# A nanobody interface on a VOC domain-containing protein

The target was a VOC domain-containing protein from Bacillota, possibly a single domain of the full protein. The binder was a 124-residue nanobody (VHH).

Target sequence: MVNGRILGIAYNVIPVKNAKKSGEWFVSHFGFNIRNDRGNYISLFRDNRPIIDLIESDNDTRAVFEVNGRSRWVVTFFTDDIESLHMRLTSEGVTTRPISNEGIYGKFFVFEDLDGNLFDVWEHKDCELIF

Starting nanobody: QVQLVESGGGMVQPGGSLRLSCAASGFTNGLTYYSWVRRAPGKGPEWVSTINGIFSTTSYADSVKGRFTISRDNAKNTLYLQMNSLKPEDTALYYCTAQILDRDAEGSRIYDYWGQGTQVTVSS

The two are predicted to dock like this:
């Protein structure tokens, strides 16, 4: 048998300027549940699944990096209805980019949180095989 | 750069079996679909089978369904095509391909990589 396996990603950590404000922003737009609220550190769950943790950072640090001068996100979320989610987020004033239909790869869009962290959203017909 | 190297081809009698391998090396960012495509003499390329590099879902051309099985060993970064109940019609040069979708905040790109092929000949 395998010794010391990685079983998966438990959660991701996102730098923010104000953990309570960002936590409530994610609750409002995505329906996550706040857990482990410690002022400068908040855990966000969907039901009983950890999704992301928000931690206040000292500097203008973002969950974004560059490759050849082009920005990339660190986190990709799955969704079961990308059109409905995109429409709702956009109507609620979230900065979103247009949905990209990539055929057999599925559909994607990118959004920004309050602090300019980038997030990807992916809809694929086979994504439920992982859950 | 991604490089794909096929092996395992050869001559076999009708009803026989062969297993093709495709070793992938090199890296690029993105979501990958792996496929086998074949080209018989005097014909254009014919899609054979695809495996999704993320979800491991598979699909097959009707002409090979039930006889061929695509699989991937993630640890070895190697794609396989198990070919059973071979027919003379399966004679072709078999290519391994990788289609990679790469996305960033500025847009998306699709990269196609092809190996040089491995010959399969089915004859008496």
């Amino acid at each position: 048998m395998v010794n010391g396996r990685i079983l998966g990603i438990a959660y991701n950590v996102i730098p923010v300027k104000n953990a309570k404000k960002s936590g409530e922003w994610f609750v409002s737009h995505f329906g996550f549940n706040i857990r482990n609220d410690r002022g400068n550190y908040i855990s966000l769950f969907r039901d009983n699944r950890p999704i992301i943790d928000l931690i206040e950072s000292d500097n203008d640090t973002r969950a974004v990096f560059e490759v050849n001068g082009r920005s990339r996100w660190v986190v990709t979320f799955f969704t079961d209805d990308i059109e409905s989610l995109h429409m709702r987020l956009t109507s609620e004033g979230v900065t979103t980019r247009p949905i990209s239909n990539e055929g057999i790869y599925g559909k994607f869009f990118v959004f920004e949180d309050l602090d300019g962290n980038l997030f990807d959203v992916w809809e694929h017909k086979d994504c439920e095989l992982i859950f | 750069q991604v490089q794909l190297v096929e092996s395992g081809g050869g001559m076999v009698q009708p009803g026989g079996s062969l297993r093709l391998s495709c070793a992938a090396s090199g890296f690029t960012n993105g979501l990958t679909y792996y496929s086998w495509v074949r080209r018989a003499p005097g014909k254009g390329p014919e899609w054979v089978s695809t495996i999704n590099g993320i979800f491991s879902t598979t699909s097959y051309a009707d002409s090979v369904k039930g006889r061929f099985t695509i699989s991937r060993d993630n640890a070895k970064n190697t794609l396989y095509l198990q070919m059973n109940s071979l027919k003379p019609e399966d004679t072709a040069l078999y290519y391994c391909t990788a289609q990679i979708l790469d996305r960033d905040a500025e847009g998306s790109r699709i990269y196609d990589y092809w190996g040089q092929g491995t010959q399969v000949t089915v004859s008496s």

The site lay mostly on strands and loops. There the target presented a basic patch (R70, R72), aromatic side chains (W73, F78, Y105, F108, W122) and scattered acids (E102, D120, D126), with a helical edge at C127, L129 and I130. Numbering runs sequentially along each chain and follows no antibody scheme.

All structures and binding effects described here were computed, and none was measured. Each trial was made from, and compared with, the incumbent, meaning the best design up to that point.

## CDR2 and the middle of CDR3

In trial 1, the F55I variant was predicted to perform worse than the incumbent. In CDR2, F55 had rested against target F78, W122, H124, D126, C127 and I130, whereas isoleucine reached only D126 and I130. The smaller, branched side chain probably could not cover the surface that the ring did.

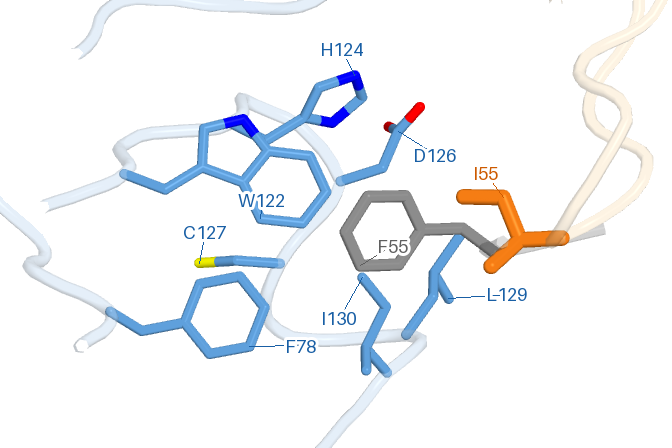
F55I beside target F78, W122, D126 and I130, with the old side chain gray, the new one orange and target residues blue. Here and below, any dashes link polar atoms that lie close in one sampled model; the text goes by what most predictions agree on, which may be fewer bonds.

For trial 2, calculations indicated that R103Y with A105V, both in CDR3, disfavored complex formation. Tyrosine still lay against target W73 and F108, but lacked arginine's salt bridge to target D120 and its backbone hydrogen bond to R72. Valine added contact with target W73 and V110, while alanine's backbone hydrogen bonds to S71 and R97 disappeared. The extra packing apparently did not repay the polar losses, although neither substitution was tested alone.

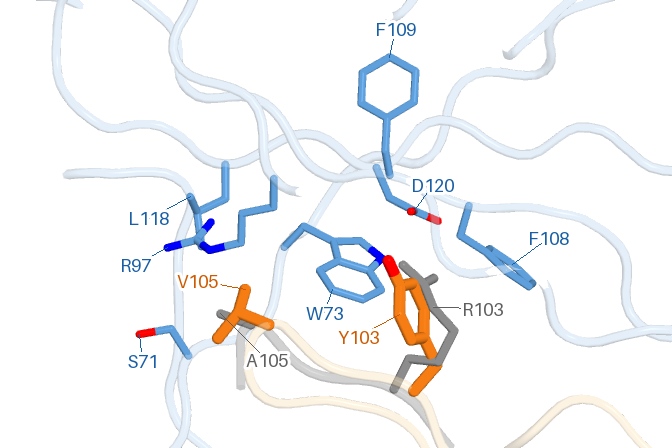
R103Y and A105V among target S71, W73, R97, F108 and D120.

D104L, in trial 3, was expected to lower affinity sharply. The aspartate had sat against target R70 and R72, forming a salt bridge with R70. Leucine only grazed target W73, and the binder's neighboring A105 lost its packing and backbone pairing with target S71. An acid here probably both complemented the basic patch and held the loop in place.

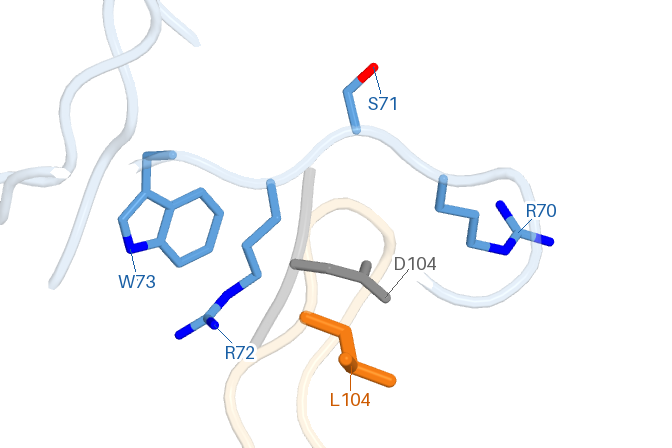
D104L beside target R70, S71, R72 and W73.

With R103G in trial 4, predicted recognition of the target deteriorated greatly. Glycine has neither the charge that had paired with target D120 nor the long side chain that had lain along W73 and F108, and it makes a loop more flexible. Any of these could have mattered, but the variant could not be placed reliably on the target.

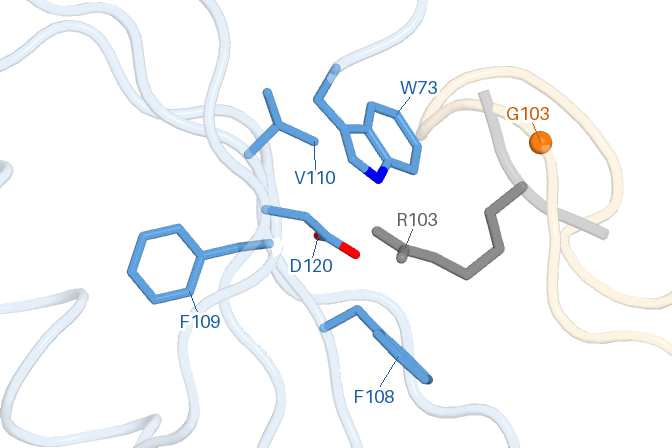
R103G with target W73, F108 and D120.

In trial 5, the modelled F55V complex bound less tightly than the incumbent. Valine touched target D126, L129 and I130 but gave up F78, W122, H124 and C127. As with isoleucine, a short aliphatic group seemed a poor replacement for a broad ring.

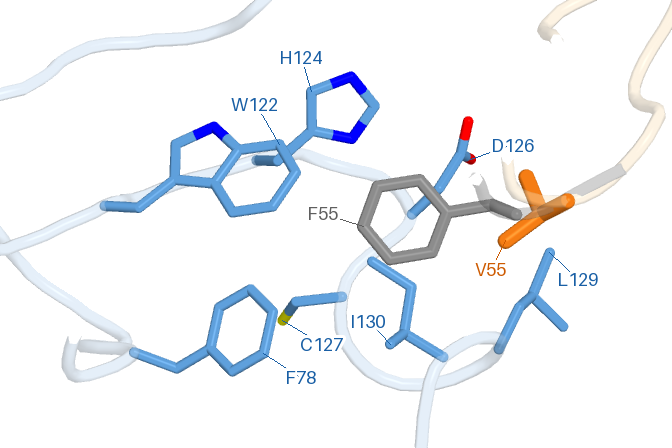
F55V near target F78, W122, D126, L129 and I130.

The trial 6 variant, I100Q with R103V, was predicted to perform far worse than the incumbent. Binder I100 had only brushed target Y105, whereas R103 had engaged target R72, W73, F108 and D120. No dependable binding geometry emerged. The earlier glycine result made loss of the arginine a plausible cause, but a contribution from I100Q could not be excluded.

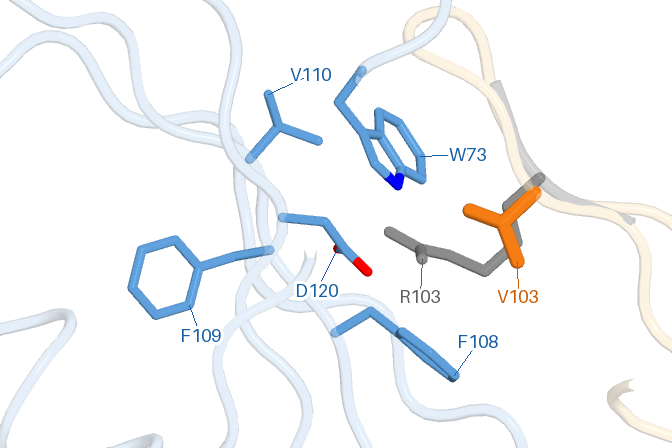
R103V with target W73, F108 and D120.

## The loops around target Y105

Calculations for trial 7 indicated that Y33F with L101T strongly disfavored complex formation. In CDR1, Y33 had leaned on target I104 and Y105 and hydrogen-bonded to H124 and the I104 backbone. In CDR3, L101 had nestled among target E102, Y105 and F108. The pair removed a hydroxyl and shortened a hydrophobic side chain, but the resulting pose was uncertain and the effects could not be separated.

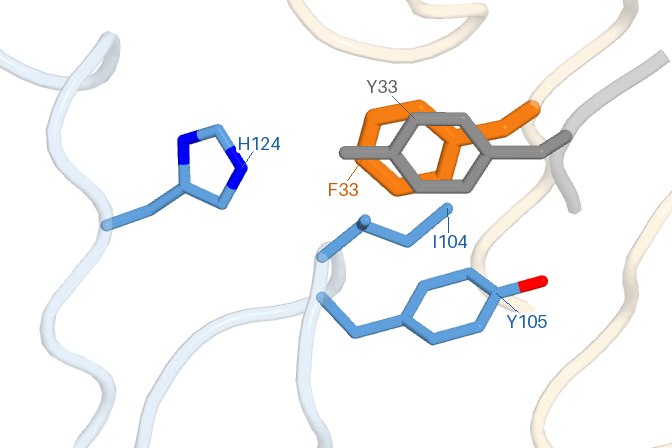
Y33F beside target I104, Y105 and H124.

In trial 8, Q99S with R109T was expected to lower affinity greatly. Binder Q99 had made a backbone hydrogen bond to target Y105, and binder R109 had sat near the like charges of target R70 and R72. Removing that repulsion should in principle help, so the old contacts did not readily explain the result, and the variant gave no trustworthy pose to inspect.

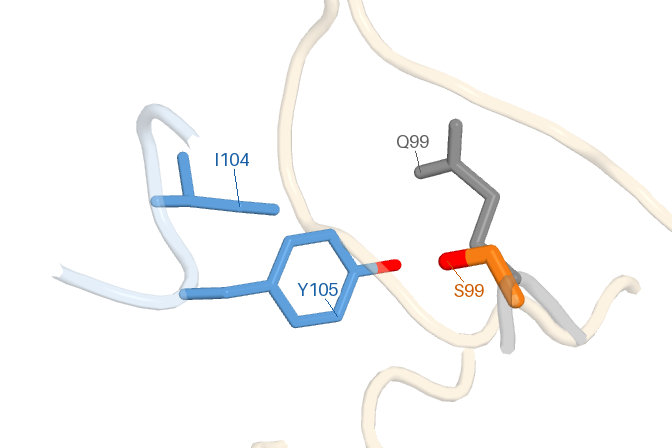
Q99S near target I104 and Y105, with the variant laid onto the earlier design's pose.

When N52T and F55M were combined in trial 9, computed recognition deteriorated. At binder position 52, threonine exchanged a faint contact with target H124 for packing against I104 and Y105. Methionine kept target W122, H124 and C127 and added L129, but lost F78, D126 and I130. The hydrogen bonds from binder Y33 to target H124 and from binder T57 to target D126 also went. This fitted a preference for phenylalanine at 55, though N52T may have shared the cost.

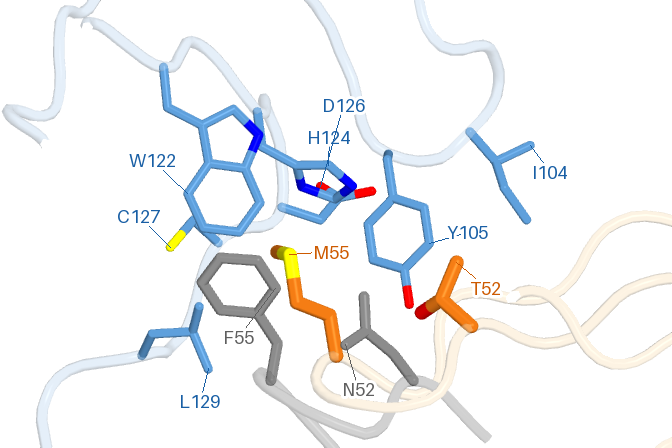
F55M and N52T among target I104, Y105, W122, H124 and D126.

The trial 10 complex, carrying L101N and I110T, was predicted to bind less tightly than the incumbent. Asparagine left the leucine's place among target E102, Y105 and F108 and merely skimmed R70 and R97. Binder I110 had lightly touched target Y105, and threonine made no lasting contact. Lost hydrophobic packing at 101 was a likely explanation, but it was not isolated.

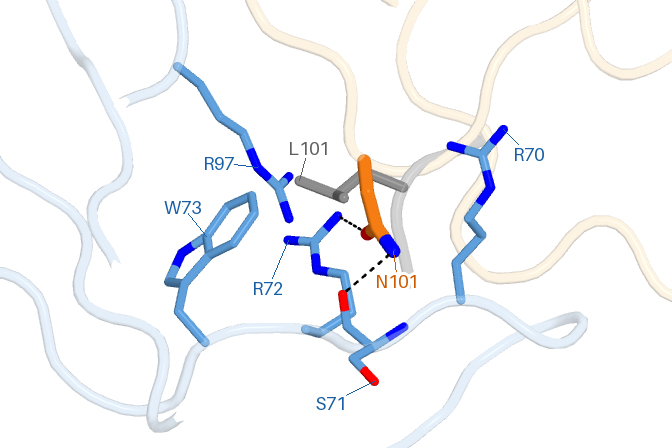
L101N near target R70, W73 and R97, with the old binder laid onto the new pose.

## CDR3 beside target E102

In trial 11, the S108E variant performed on par with the incumbent in the predictions. Serine had hydrogen-bonded to target E102; glutamate bonded to target S100 instead and brought a like charge close to E102. Elsewhere, the salt bridge to target R72 passed from binder D102 to D104, which shifted its packing from target R70 to V67. Binder R103 lost its backbone hydrogen bond to target R72, while A105 gained one to target R70. Gains and losses seemed to cancel, and the starting design remained the incumbent.

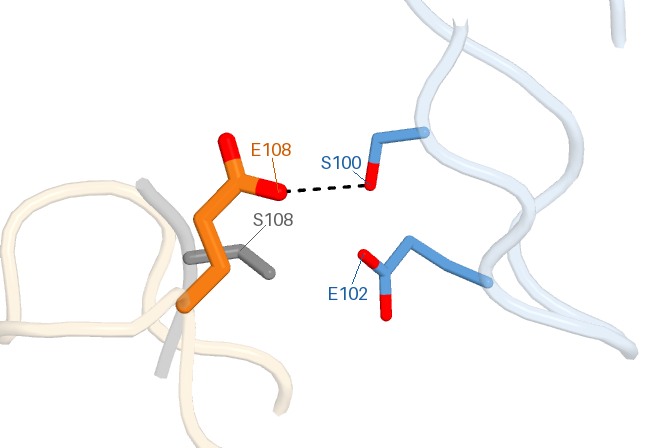
S108E beside target S100 and E102.

For trial 12, calculations indicated that I110R favored complex formation. Where isoleucine had scarcely reached target Y105, arginine lay against the ring, formed a salt bridge with target E102 and hydrogen-bonded to that residue's backbone. A long side chain with a positive tip appeared well suited to this pairing of aromatic and acid. The variant became the incumbent.

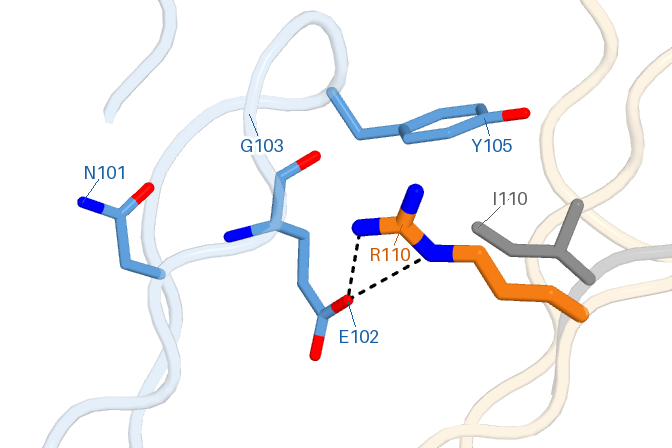
I110R with target N101, E102, G103 and Y105.

## The aromatic surfaces at target W122 and Y105

Trial 13 made F55V in the presence of R110, and it was expected to lower affinity sharply. This time valine retained target F78, W122, H124 and C127 but lost D126 and I130, and binder T57 lost its hydrogen bond to D126. The contacts differed from those in trial 5, yet both models suggested that valine could cover only part of the patch.

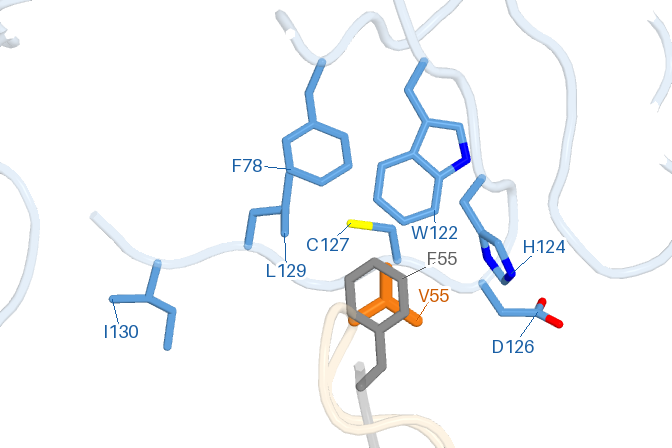
F55V among target F78, W122, H124, D126 and I130.

With I100W in trial 14, predicted recognition deteriorated. Isoleucine had made only marginal contact with target Y105, and the tryptophan residue formed a backbone hydrogen bond to it. The large ring found no evident packing on the target, but the contacts did not explain the decline.

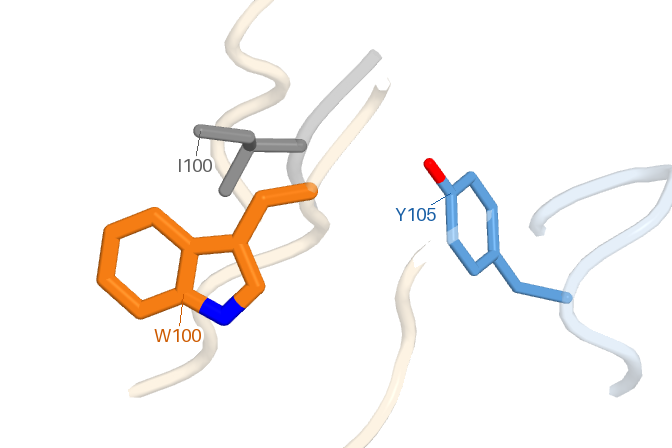
I100W beside target Y105.

In trial 15, the modelled I54F complex bound more tightly than the incumbent. Isoleucine had just brushed target W122, whereas phenylalanine settled against F78, W122 and I130. A second ring beside binder F55 probably buried more of this hydrophobic surface. I54F was carried forward with I110R.

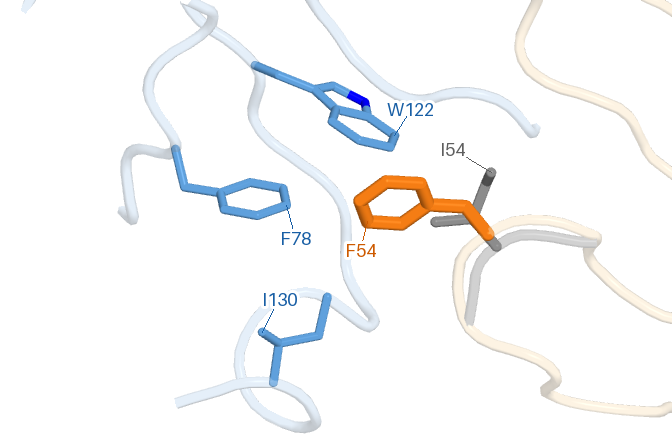
I54F with target F78, W122 and I130.

The trial 16 variant, N29P with Y33I, was predicted to perform better than the incumbent and replaced it. Isoleucine preserved the packing against target I104 and Y105 without tyrosine's hydrogen bonds. Binder N29 had made no persistent contact, and proline only grazed target R72. Proline may have stiffened CDR1, or isoleucine may have fitted more comfortably, but the contacts did not account for the gain and neither substitution could be credited alone.

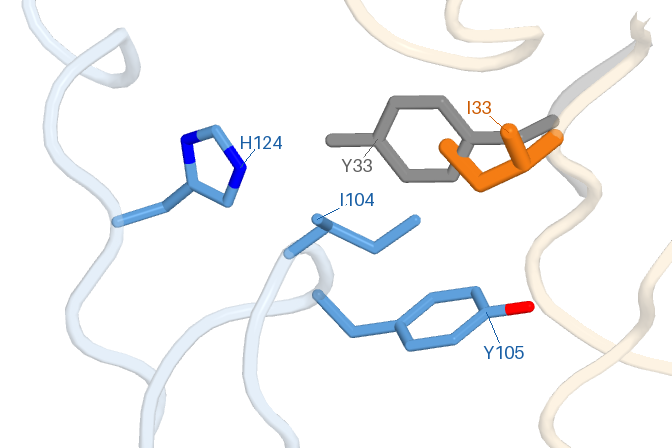
Y33I beside target I104, Y105 and H124.

## The whole interface

The best design overall carried N29P, Y33I, I54F and I110R. It ranked far above the start in the predictions, and its interface was modelled with confidence.

Final nanobody: QVQLVESGGGMVQPGGSLRLSCAASGFTPGLTIYSWVRRAPGKGPEWVSTINGFFSTTSYADSVKGRFTISRDNAKNTLYLQMNSLKPEDTALYYCTAQILDRDAEGSRRYDYWGQGTQVTVSS

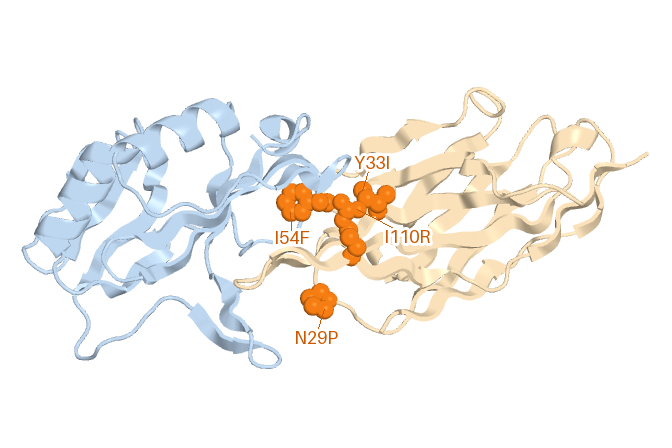
The whole final complex, with the target pale blue, the binder pale orange and the side chains that differ from the start as orange spheres.

The predictions favored aromatic rings at binder positions 54 and 55, covering target F78, W122 and I130. In CDR3 they favored complementary charges: arginine at 103 for target D120, aspartate at 104 for the R70 and R72 patch, and arginine at 110 for target E102. Hydrophobic side chains at binder 33 and 101 appeared to suit the surface around target Y105, though that evidence came only from paired substitutions. The hydrogen bonds of binder Y33 were dispensable, at least alongside P29.

The changes to avoid, by the same predictions, were small aliphatic residues at binder position 55, uncharged replacements at 103 or 104, and tryptophan at 100. Short polar residues at 101 were probably unfavorable too, and Q99S with R109T was strongly disfavored as a pair.